# A nanobody against the Brachyspira ascorbate PTS EIIA component

The surface this nanobody covers is a greasy patch with polar and charged residues around its edge. It belongs to the EIIA component of the ascorbate-specific PTS system from Brachyspira, a family that passes phosphate along during sugar uptake; the chain used may be a single domain. The structures and binding effects on this page are all computed, not measured.

Target sequence: MLKELIRNKIDIVDSVDNWEEAIKKGAELLIENKCIEPRYVDNIIKNIKESGPYIVLGDGMAMSHARPEDGVIKNGITLLKIKNGVDFDEKNKIFLLFTLAAENNDNHQELMEEIADLLNESEKIKRIMYDELTDLEIYDIILQ

Starting nanobody, the first working design: EVQLVESGGGLVQAGGSLRLSCVASGIDIKSDLMAWYRQPPGNERDWVATIFVYLIHYADSVKGRFTVSRDNAKNTLYLQMNSLEPEDTATYYCWDDDNGIWGQGTLVTVSS

In silico complex, binder last:
Amino acid sequence: MLKELIRNKIDIVDSVDNWEEAIKKGAELLIENKCIEPRYVDNIIKNIKESGPYIVLGDGMAMSHARPEDGVIKNGITLLKIKNGVDFDEKNKIFLLFTLAAENNDNHQELMEEIADLLNESEKIKRIMYDELTDLEIYDIILQ
Amino acid sequence: EVQLVESGGGLVQAGGSLRLSCVASGIDIKSDLMAWYRQPPGNERDWVATIFVYLIHYADSVKGRFTVSRDNAKNTLYLQMNSLEPEDTATYYCWDDDNGIWGQGTLVTVSS
């Protein structure tokens, strides 16, 4: 599921102004591909403001998401690499931001498990995070 | 029908240990993104730890003292708290992100 959904869904930027802009930027390809309604992004930002930065996974990574009923049209995932990082709080600077849209809880759990498997491959993640790579090179690493 | 119920809180001396439980009913928490939070008296709710499938991340203030685990057969998330300090005094909440629900909390009081 992950490998097919993330095709042509990888973006690289030098910087973003703040974490809200990171969330918006990370979701652009999902909106363009009609995977989510714009209100999905609003709901993610609202959830973080209300519940804190629960999307932070540690080690410079975060997974932006909301619930299927909050604006998902079809399954989708993006990866936004922010070369200079963005602060989500005083202790959490994020360089890799996944944005996840799942049509239902079963698809959500499957994508979560595949992302966890990817994140557990430390050498792949180090290459994606620290090497000077194009979006296609990042995609090739995820496929390996 | 769908709920998370925390238990295991209580009064403990500094240096002591407690194990909190968060039992889920009406939902299956296998592989869910879940978290422990705590709210000290008169303060905002603070993040403690997140479990993302089998990957676990801790707040710096509890790293090395607290351990999260999940027992899928019992549909239960645990927080083992060791080397407790008075600053750990709070109401502890579990959160299931996949289902968007909070537990009602369990109070932990650490006395000196």
């Amino acid at each position: 599921m992950l490998k097919e959904l993330i095709r042509n869904k990888i973006d690289i930027v030098d910087s973003v102004d703040n974490w809200e802009e990171a969330i918006k930027k990370g979701a652009e390809l999902l909106i363009e591909n009609k995977c989510i309604e714009p209100r999905y992004v609003d709901n993610i930002i609202k959830n973080i403001k209300e519940s804190g930065p629960y999307i932070v996974l540690g080690d410079g990574m975060a997974m932006s998401h909301a619930r299927p009923e909050d604006g998902v049209i079809k399954n989708g995932i993006t990866l936004l690499k922010i070369k200079n990082g963005v602060d989500f709080d005083e202790k959490n600077k994020i360089f890799l931001l996944f944005t996840l849209a799942a049509e239902n809880n079963d698809n959500h759990q499957e994508l979560m498990e595949e992302i966890a498997d990817l994140l557990n491959e430390s050498e792949k993640i180090k290459r994606i995070m620290y090497d000077e790579l194009t979006d296609l090179e990042i995609y090739d690493i995820i496929l390996q | 029908e769908v709920q998370l119920v925390e238990s295991g809180g209580g009064l403990v001396q500094a240096g002591g240990s407690l194990r909190l439980s968060c039992v889920a009913s009406g939902i299956d928490i296998k592989s869910d993104l879940m978290a422990w939070y705590r709210q000290p008296p008169g303060n905002e709710r603070d993040w403690v730890a997140t479990i993302f499938v089998y990957l676990i991340h801790y707040a710096d203030s509890v790293k090395g003292r607290f351990t999260v685990s999940r027992d899928n057969a019992k549909n239960t998330l645990y927080l083992q708290m060791n080397s407790l300090e008075p600053e750990d005094t709070a109401t502890y909440y579990c959160w299931d992100d996949d289902n968007g629900i909070w537990g009602q909390g369990t109070l932990v009081t650490v006395s000196s």

Numbering runs sequentially along each chain. The target's L57, M63, M112, I115 and A116 form the greasy centre. Around them lie H65, R67, H108 and Q109 on one side, D59, L119 and N120 on another, and the loop from S51 to Y54. Each candidate below is built from the working design of the moment and compared with it.

## 1. T50W

The mutation is in CDR2, where T50 makes only slight contact with the target's Y54. Scoring T50W suggests much poorer binding to the target, so the working design stays as it is. The model finds no reliable placement for W50. Tryptophan is far larger than threonine, and probably too bulky for this spot.

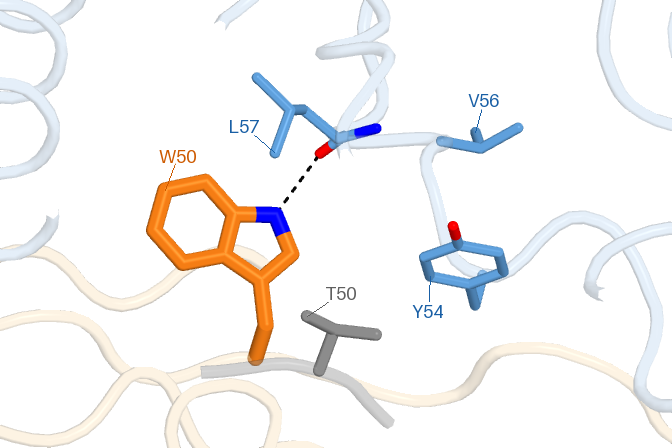
Close-up of T50W with the target's Y54, V56 and L57; the old side chain is gray, the new one orange and the target blue. Dashes in these pictures mark polar contacts in a single prediction; the text counts only contacts that most of the models share.

## 2. D28Q

D28 sits in CDR1 and has no lasting contact with the target. The predicted outcome of D28Q: it leaves the complex with the target essentially unchanged, and the mutation is not carried forward. Q28 finds no lasting contact either. The position probably lies too far from the target for its charge to matter much.

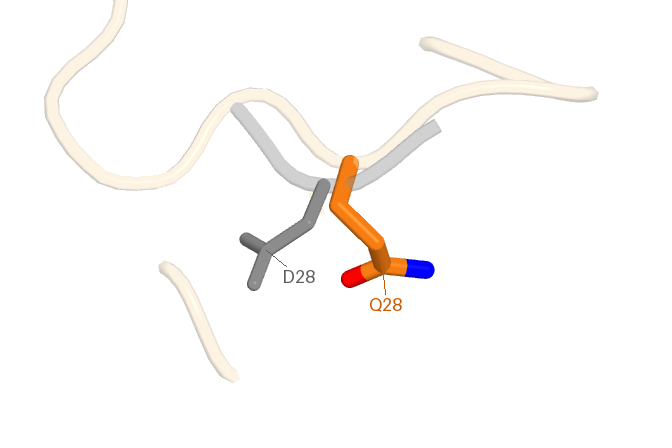
Close-up of D28Q, with no target residue close enough to be drawn.

## 3. F52K

F52, in CDR2, rests against the target's L57, M63, M112, I115 and A116. What F52K produces, where the target is concerned, is much weaker predicted binding, and F52 is kept. K52 has no dependable position in the model. A charged lysine is likely a poor match for such a greasy patch.

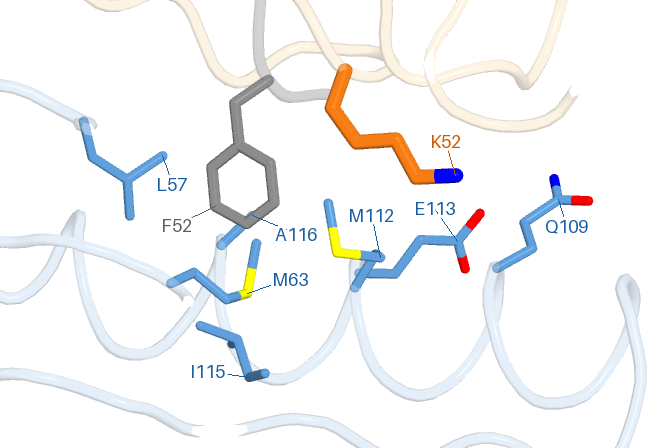
Close-up of F52K with the target's L57, M63, Q109, M112, E113, I115 and A116.

## 4. F52E, Y54G and N99L

F52 fills the same greasy patch. Y54, also in CDR2, lies against the target's A116 and N120 and hydrogen-bonds to D117, while N99 in CDR3 only grazes R67 and N105. Scoring the three mutations together suggests much poorer binding to the target, and none is kept. No trustworthy pose emerges for any of the new residues. Glutamate's charge probably suits the patch badly, though the other two changes may share the blame.

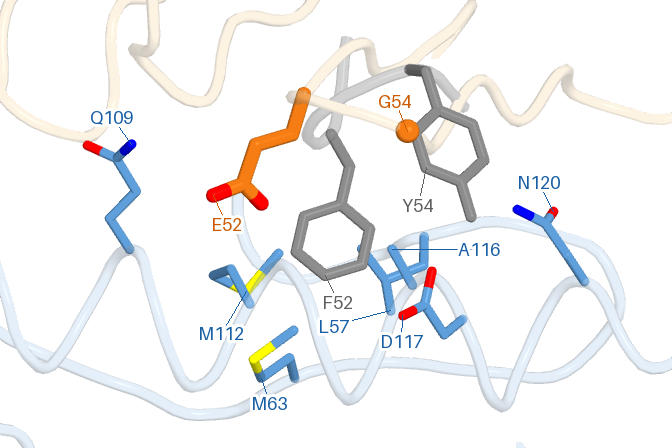
Close-up of F52E and Y54G with the target's L57, M63, Q109, M112, A116, D117 and N120.

## 5. S31Y, H57N and D98N

S31 (CDR1) hydrogen-bonds to the target's E113. H57 (CDR2) packs on L57 and G58 and hydrogen-bonds to the backbone of L57. D98 (CDR3) hydrogen-bonds to H108, and its backbone does so to R67. The predicted outcome of the trio: it stabilizes the complex with the target, and all three mutations enter the working design. Y31 now lies against E113 and A116, and N57 shifts to V56 and its backbone. N98 packs on H108 and Q109 and hydrogen-bonds to Q109, while its backbone still reaches R67. The larger aromatic at 31 and the uncharged amide at 98 may both help, but their shares cannot be separated.

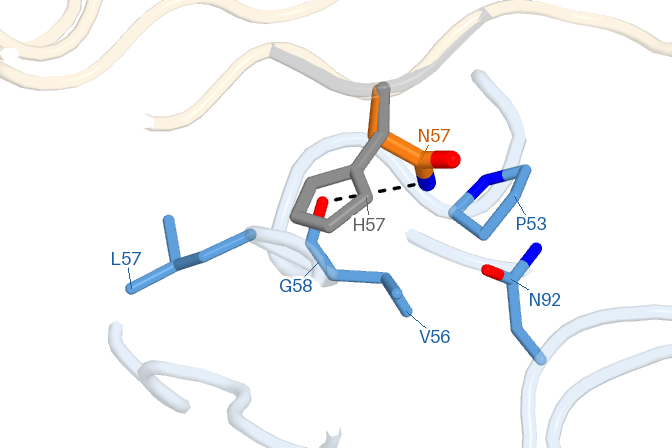
Close-up of H57N, the old binder laid onto the new pose, with the target's P53, V56, L57, G58 and N92.

## 6. F52M, Y54L and N99F

In the working design F52 also touches the target's L119. Y54 packs on L119 and N120 and hydrogen-bonds to the backbone of L119; N99 still only grazes R67 and N105. What this set produces, where the target is concerned, is much weaker predicted binding, and it is dropped. M52 keeps most of the greasy contacts but loses L119, L54 merely brushes N120, and F99 adds little. Methionine lacks the aromatic ring of phenylalanine, which may matter here.

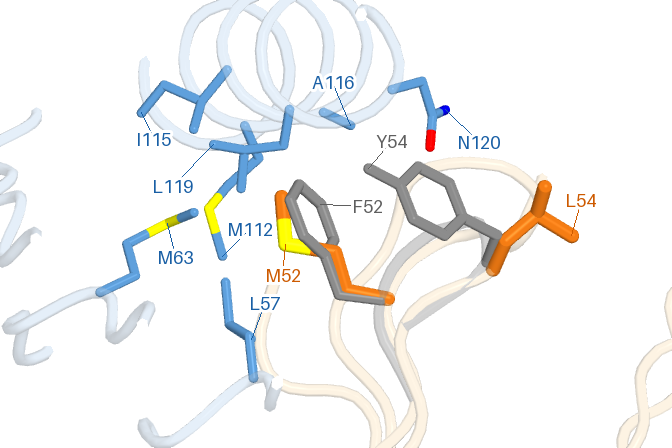
Close-up of F52M and Y54L with the target's L57, M63, M112, I115, A116, L119 and N120.

## 7. F52M, L55P and G100S

F52 holds the greasy patch, L55 (CDR2) packs on the target's L57, D59 and M61, and G100 (CDR3) lightly touches R67. Scoring the three suggests much poorer binding to the target, so the working design is unchanged. The whole pose shifts: M52 keeps only M112 and A116, P55 just grazes N120, and S100 is no closer to R67 than glycine was. Losing so much nonpolar contact is a likely cause, with no single mutation identified.

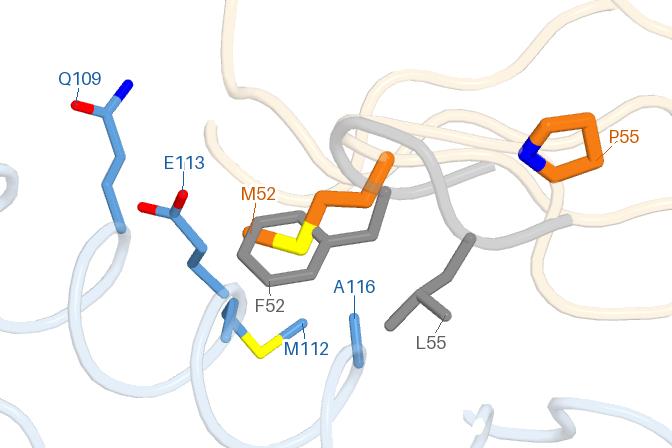
Close-up of F52M and L55P, the old binder laid onto the new pose, with the target's Q109, M112, E113 and A116.

## 8. Y54N

The binder's Y54 packs on the target's L119 and N120 and hydrogen-bonds to the backbone of L119. The predicted outcome of Y54N: it leaves the complex with the target about as it was, and tyrosine stays for now. N54 only brushes N120. The lost contacts seem to be worth little, perhaps because they lie at the edge of the greasy patch.

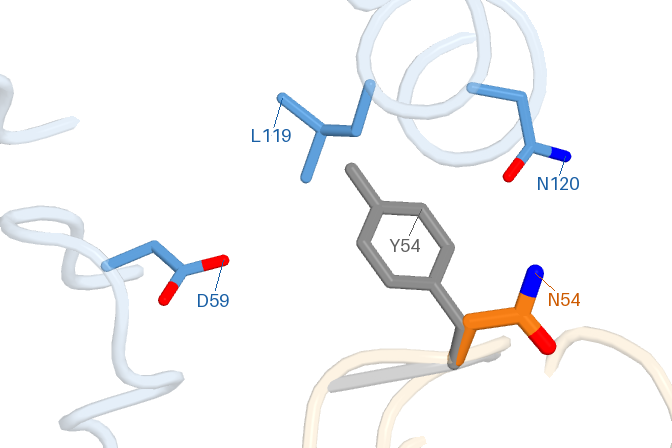
Close-up of Y54N with the target's D59, L119 and N120.

## 9. D32S, T50L and N98W

D32 (CDR1) hydrogen-bonds to the target's Q109. T50 packs on the target's Y54 and hydrogen-bonds to its backbone. N98 engages H108 and Q109, with its backbone bonded to R67. What the three produce, where the target is concerned, is nearly unaltered predicted binding, and they are not adopted. S32 has no lasting contact, L50 packs on Y54 and L57, and W98 packs on P68, N105 and H108 and hydrogen-bonds to N105. New nonpolar contact may offset the lost polar contact.

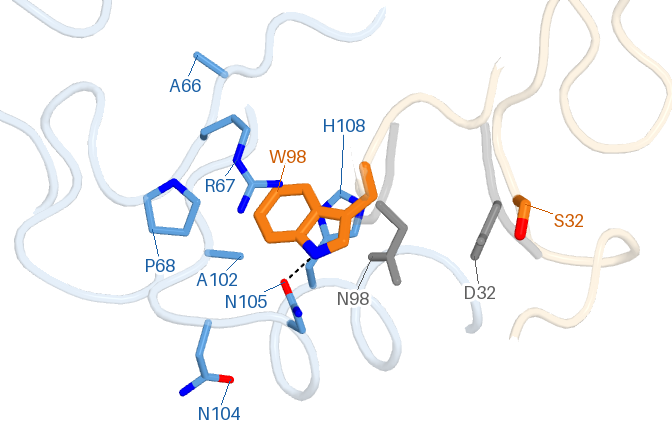
Close-up of N98W and D32S with the target's A66, R67, P68, A102, N104, N105 and H108.

## 10. L55Y

L55 packs on the target's L57, D59 and M61. Scoring L55Y suggests roughly unchanged binding to the target, and leucine remains. Y55 keeps all three contacts and adds L119, including a hydrogen bond to its backbone. Meanwhile the binder's Y54 lets go of L119, and the binder's D60 comes near E90, which carries the same charge. These changes may cancel out.

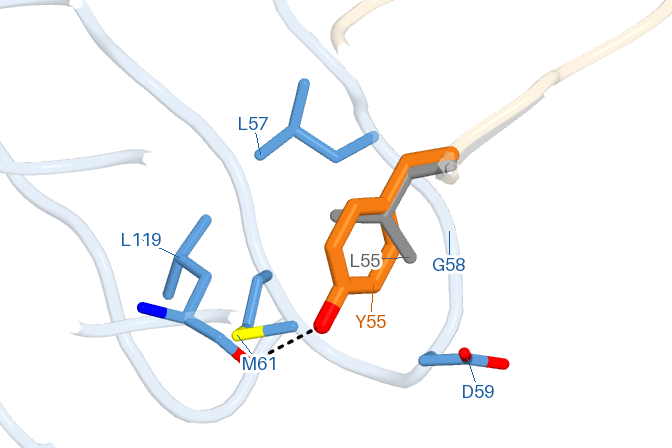
Close-up of L55Y with the target's L57, G58, D59, M61 and L119.

## 11. F52Y, N57V and D97E

F52 covers the greasy patch, and N57 packs on the target's V56 and hydrogen-bonds to its backbone. D97 (CDR3) hydrogen-bonds to H65 and H108, with its own backbone bonded to R67. The predicted outcome of the set: it strongly destabilizes the complex with the target, and it is rejected. None of the three new residues settles into a believable position. Tyrosine's added hydroxyl may be unwelcome in the greasy patch, but the mutations cannot be told apart.

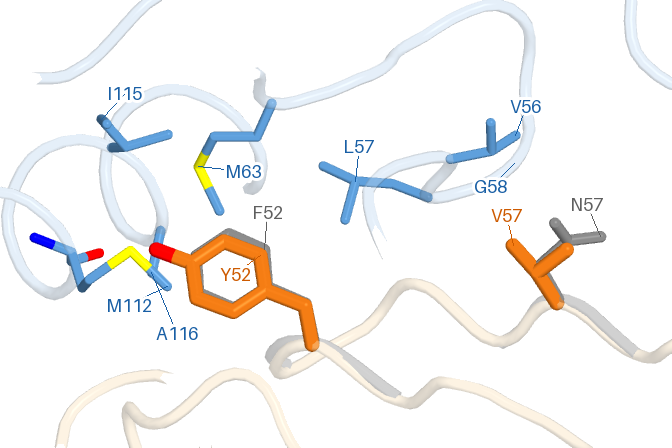
Close-up of F52Y and N57V, the variant laid onto the earlier design's pose, with the target's V56, L57, G58, M63, M112, I115 and A116.

## 12. Y31H, Y54S and L55R

Y31 packs on the target's E113 and A116, Y54 on L119 and N120, and L55 on L57, D59 and M61. What these mutations produce, where the target is concerned, is weaker predicted binding, and the working design stands. H31 keeps only E113 and S54 holds nothing steadily. R55 forms a salt bridge with D59 and hydrogen-bonds to the backbone of L119, while N57 loses its contacts with V56. The new charge pair apparently does not repay the lost packing.

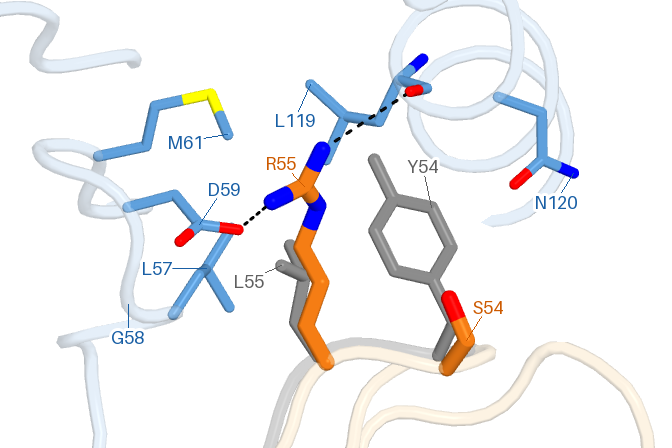
Close-up of L55R and Y54S with the target's L57, G58, D59, M61, L119 and N120.

## 13. D97Y

D97 hydrogen-bonds to the target's H65 and H108, packs on H65, and bonds to R67 through its backbone. Scoring D97Y suggests better binding to the target, so Y97 joins the working design. It packs on H65, L100 and M112 and hydrogen-bonds to the backbone of A66. The larger aromatic side chain probably gains more from packing than is lost with the aspartate's bonds.

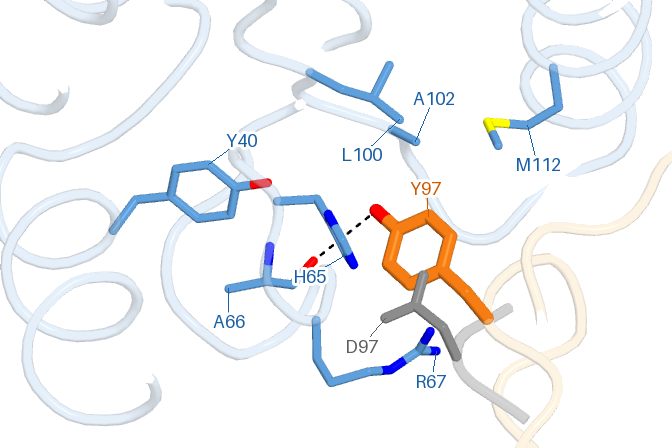
Close-up of D97Y with the target's Y40, H65, A66, R67, L100, A102 and M112.

## 14. V53A, Y54N and Y97D

V53 (CDR2) packs on the target's A116 and N120, the binder's Y54 now makes only light contacts, and Y97 holds H65, A66, L100 and M112. The predicted outcome of the three: they leave the complex with the target about as stable as before, and the working design keeps its residues. A53 retains A116, N54 brushes N120, and D97 regains H65 and its backbone bond to R67. The contacts do not show why undoing D97Y costs so little here.

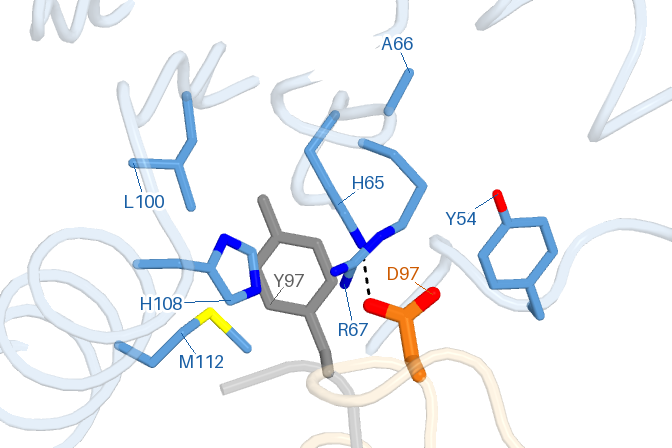
Close-up of Y97D with the target's Y54, H65, A66, R67, L100, H108 and M112.

## 15. L33N, N57W and Y97F

L33 (CDR1) packs on the target's H65, N57 holds V56 and L57, and Y97 packs on H65, L100 and M112 and hydrogen-bonds to the backbone of A66. What this combination produces, where the target is concerned, is much weaker predicted binding, and it is discarded. The pose shifts. N33 barely meets M112, W57 spreads over L57, G58, M61 and L119, and F97 loses the bond to A66. Polar N33 and bulky W57 may both fit poorly, but neither is tested alone.

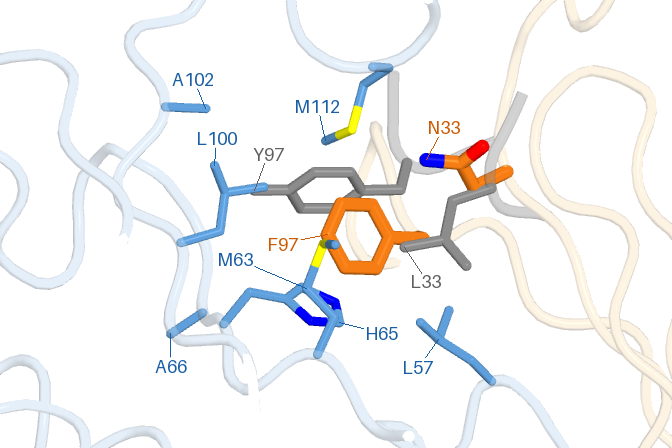
Close-up of Y97F and L33N with the target's L57, M63, H65, A66, L100, A102 and M112.

## 16. G100D

G100 only grazes the target's R67. Scoring G100D suggests poorer binding to the target, and glycine stays. D100 does form a salt bridge with R67, but L33 loses H65 and the framework's R45 loses its backbone bond to S51. The favorable charge pairing does not explain the result, and the other contacts leave the cause uncertain.

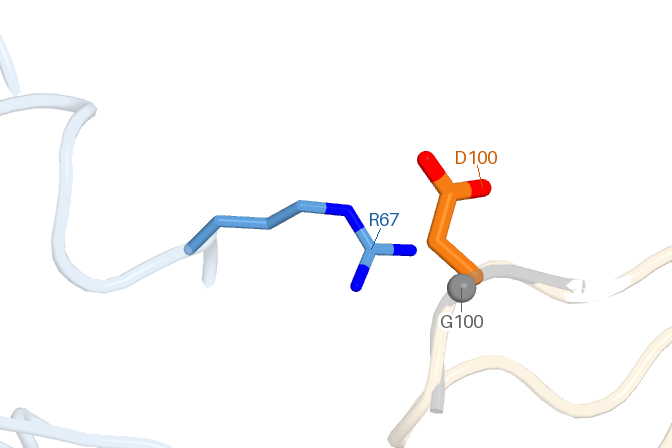
Close-up of G100D, the old binder laid onto the new pose, with the target's R67.

## 17. L33I, Y54F and I56V

L33 packs on the target's H65, while Y54 and I56 (both CDR2) make only light contacts. The predicted outcome of the set: it strongly destabilizes the complex with the target, and nothing is carried forward. Yet I33 packs on L57, M63 and M112, F54 packs on L119 and N120, and V56 still grazes L57. The contacts do not account for so large a loss.

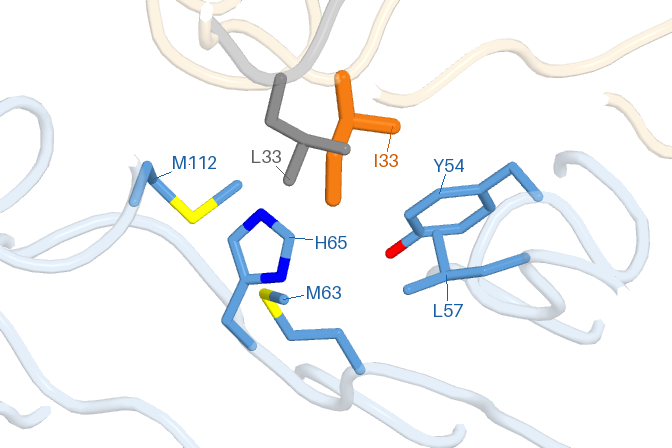
Close-up of L33I with the target's Y54, L57, M63, H65 and M112.

## 18. Y54N, Y97D and G100D

Y54 touches the target lightly, Y97 holds H65, A66, L100 and M112, and G100 grazes R67. What the three produce, where the target is concerned, is tighter predicted binding, and all three enter the working design. N54 brushes N120, D97 again hydrogen-bonds to H65 and H108, and D100 packs on R67. Negative D100 may suit positive R67 better with D97 beside it than with Y97, though the set does not isolate this.

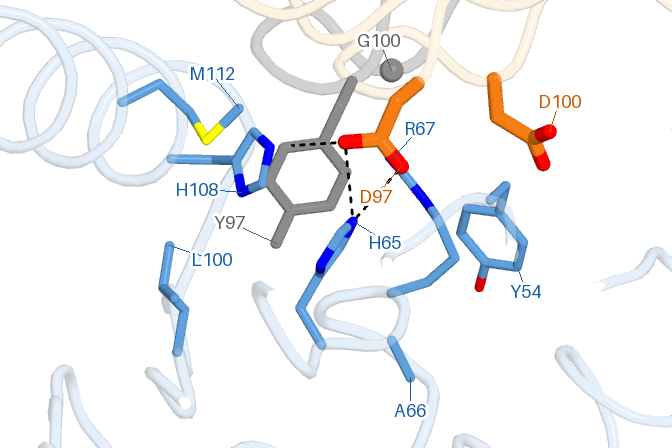
Close-up of Y97D and G100D with the target's Y54, H65, A66, R67, L100, H108 and M112.

## The final design

The last working design is the best overall, with a large predicted improvement over the start. It carries S31Y, Y54N, H57N, D98N and G100D; position 97 is aspartate again.

Final sequence: EVQLVESGGGLVQAGGSLRLSCVASGIDIKYDLMAWYRQPPGNERDWVATIFVNLINYADSVKGRFTVSRDNAKNTLYLQMNSLEPEDTATYYCWDDNNDIWGQGTLVTVSS

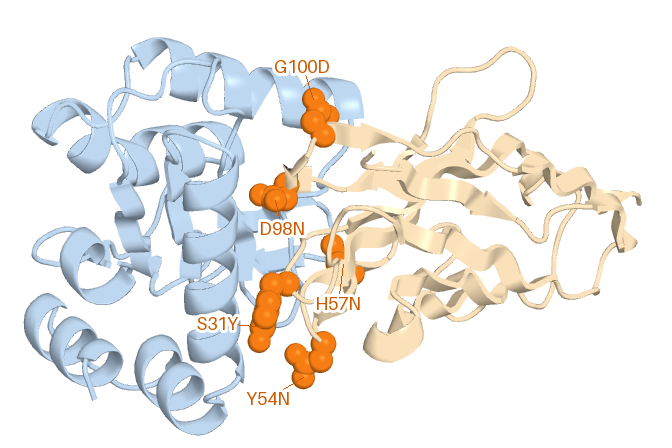
The whole final complex, target pale blue and binder pale orange, with the side chains that differ from the start as orange spheres.

## What this target wants from a binder

The predictions favor a large, greasy aromatic at position 52, set against the target's L57, M63, M112, I115 and A116. Lysine alone fails there, and glutamate, methionine and tyrosine all appear in sets that fare much worse. Position 50 favors a modest side chain beside the target's Y54: threonine works, leucine is tolerated in a set, and tryptophan is not.

Near H65, R67, H108 and Q109, polar side chains do well. Position 97 accepts aspartate or tyrosine, depending on its neighbors. Asparagine at 98 is part of a favorable set, though tryptophan is tolerated in another. Aspartate at 100 hurts beside Y97 but belongs to the best design beside D97, so these two positions are best chosen together.

Tyrosine at 31 and asparagine at 57 also arrive in a favorable set, with their separate worth unproven. Position 55 favors leucine or tyrosine, while proline and arginine appear only in poorer sets. Position 54 tolerates asparagine, and position 28 seems to matter little. Above all, the predictions advise against putting charge into the greasy centre, or counting on a new salt bridge to make up for lost packing.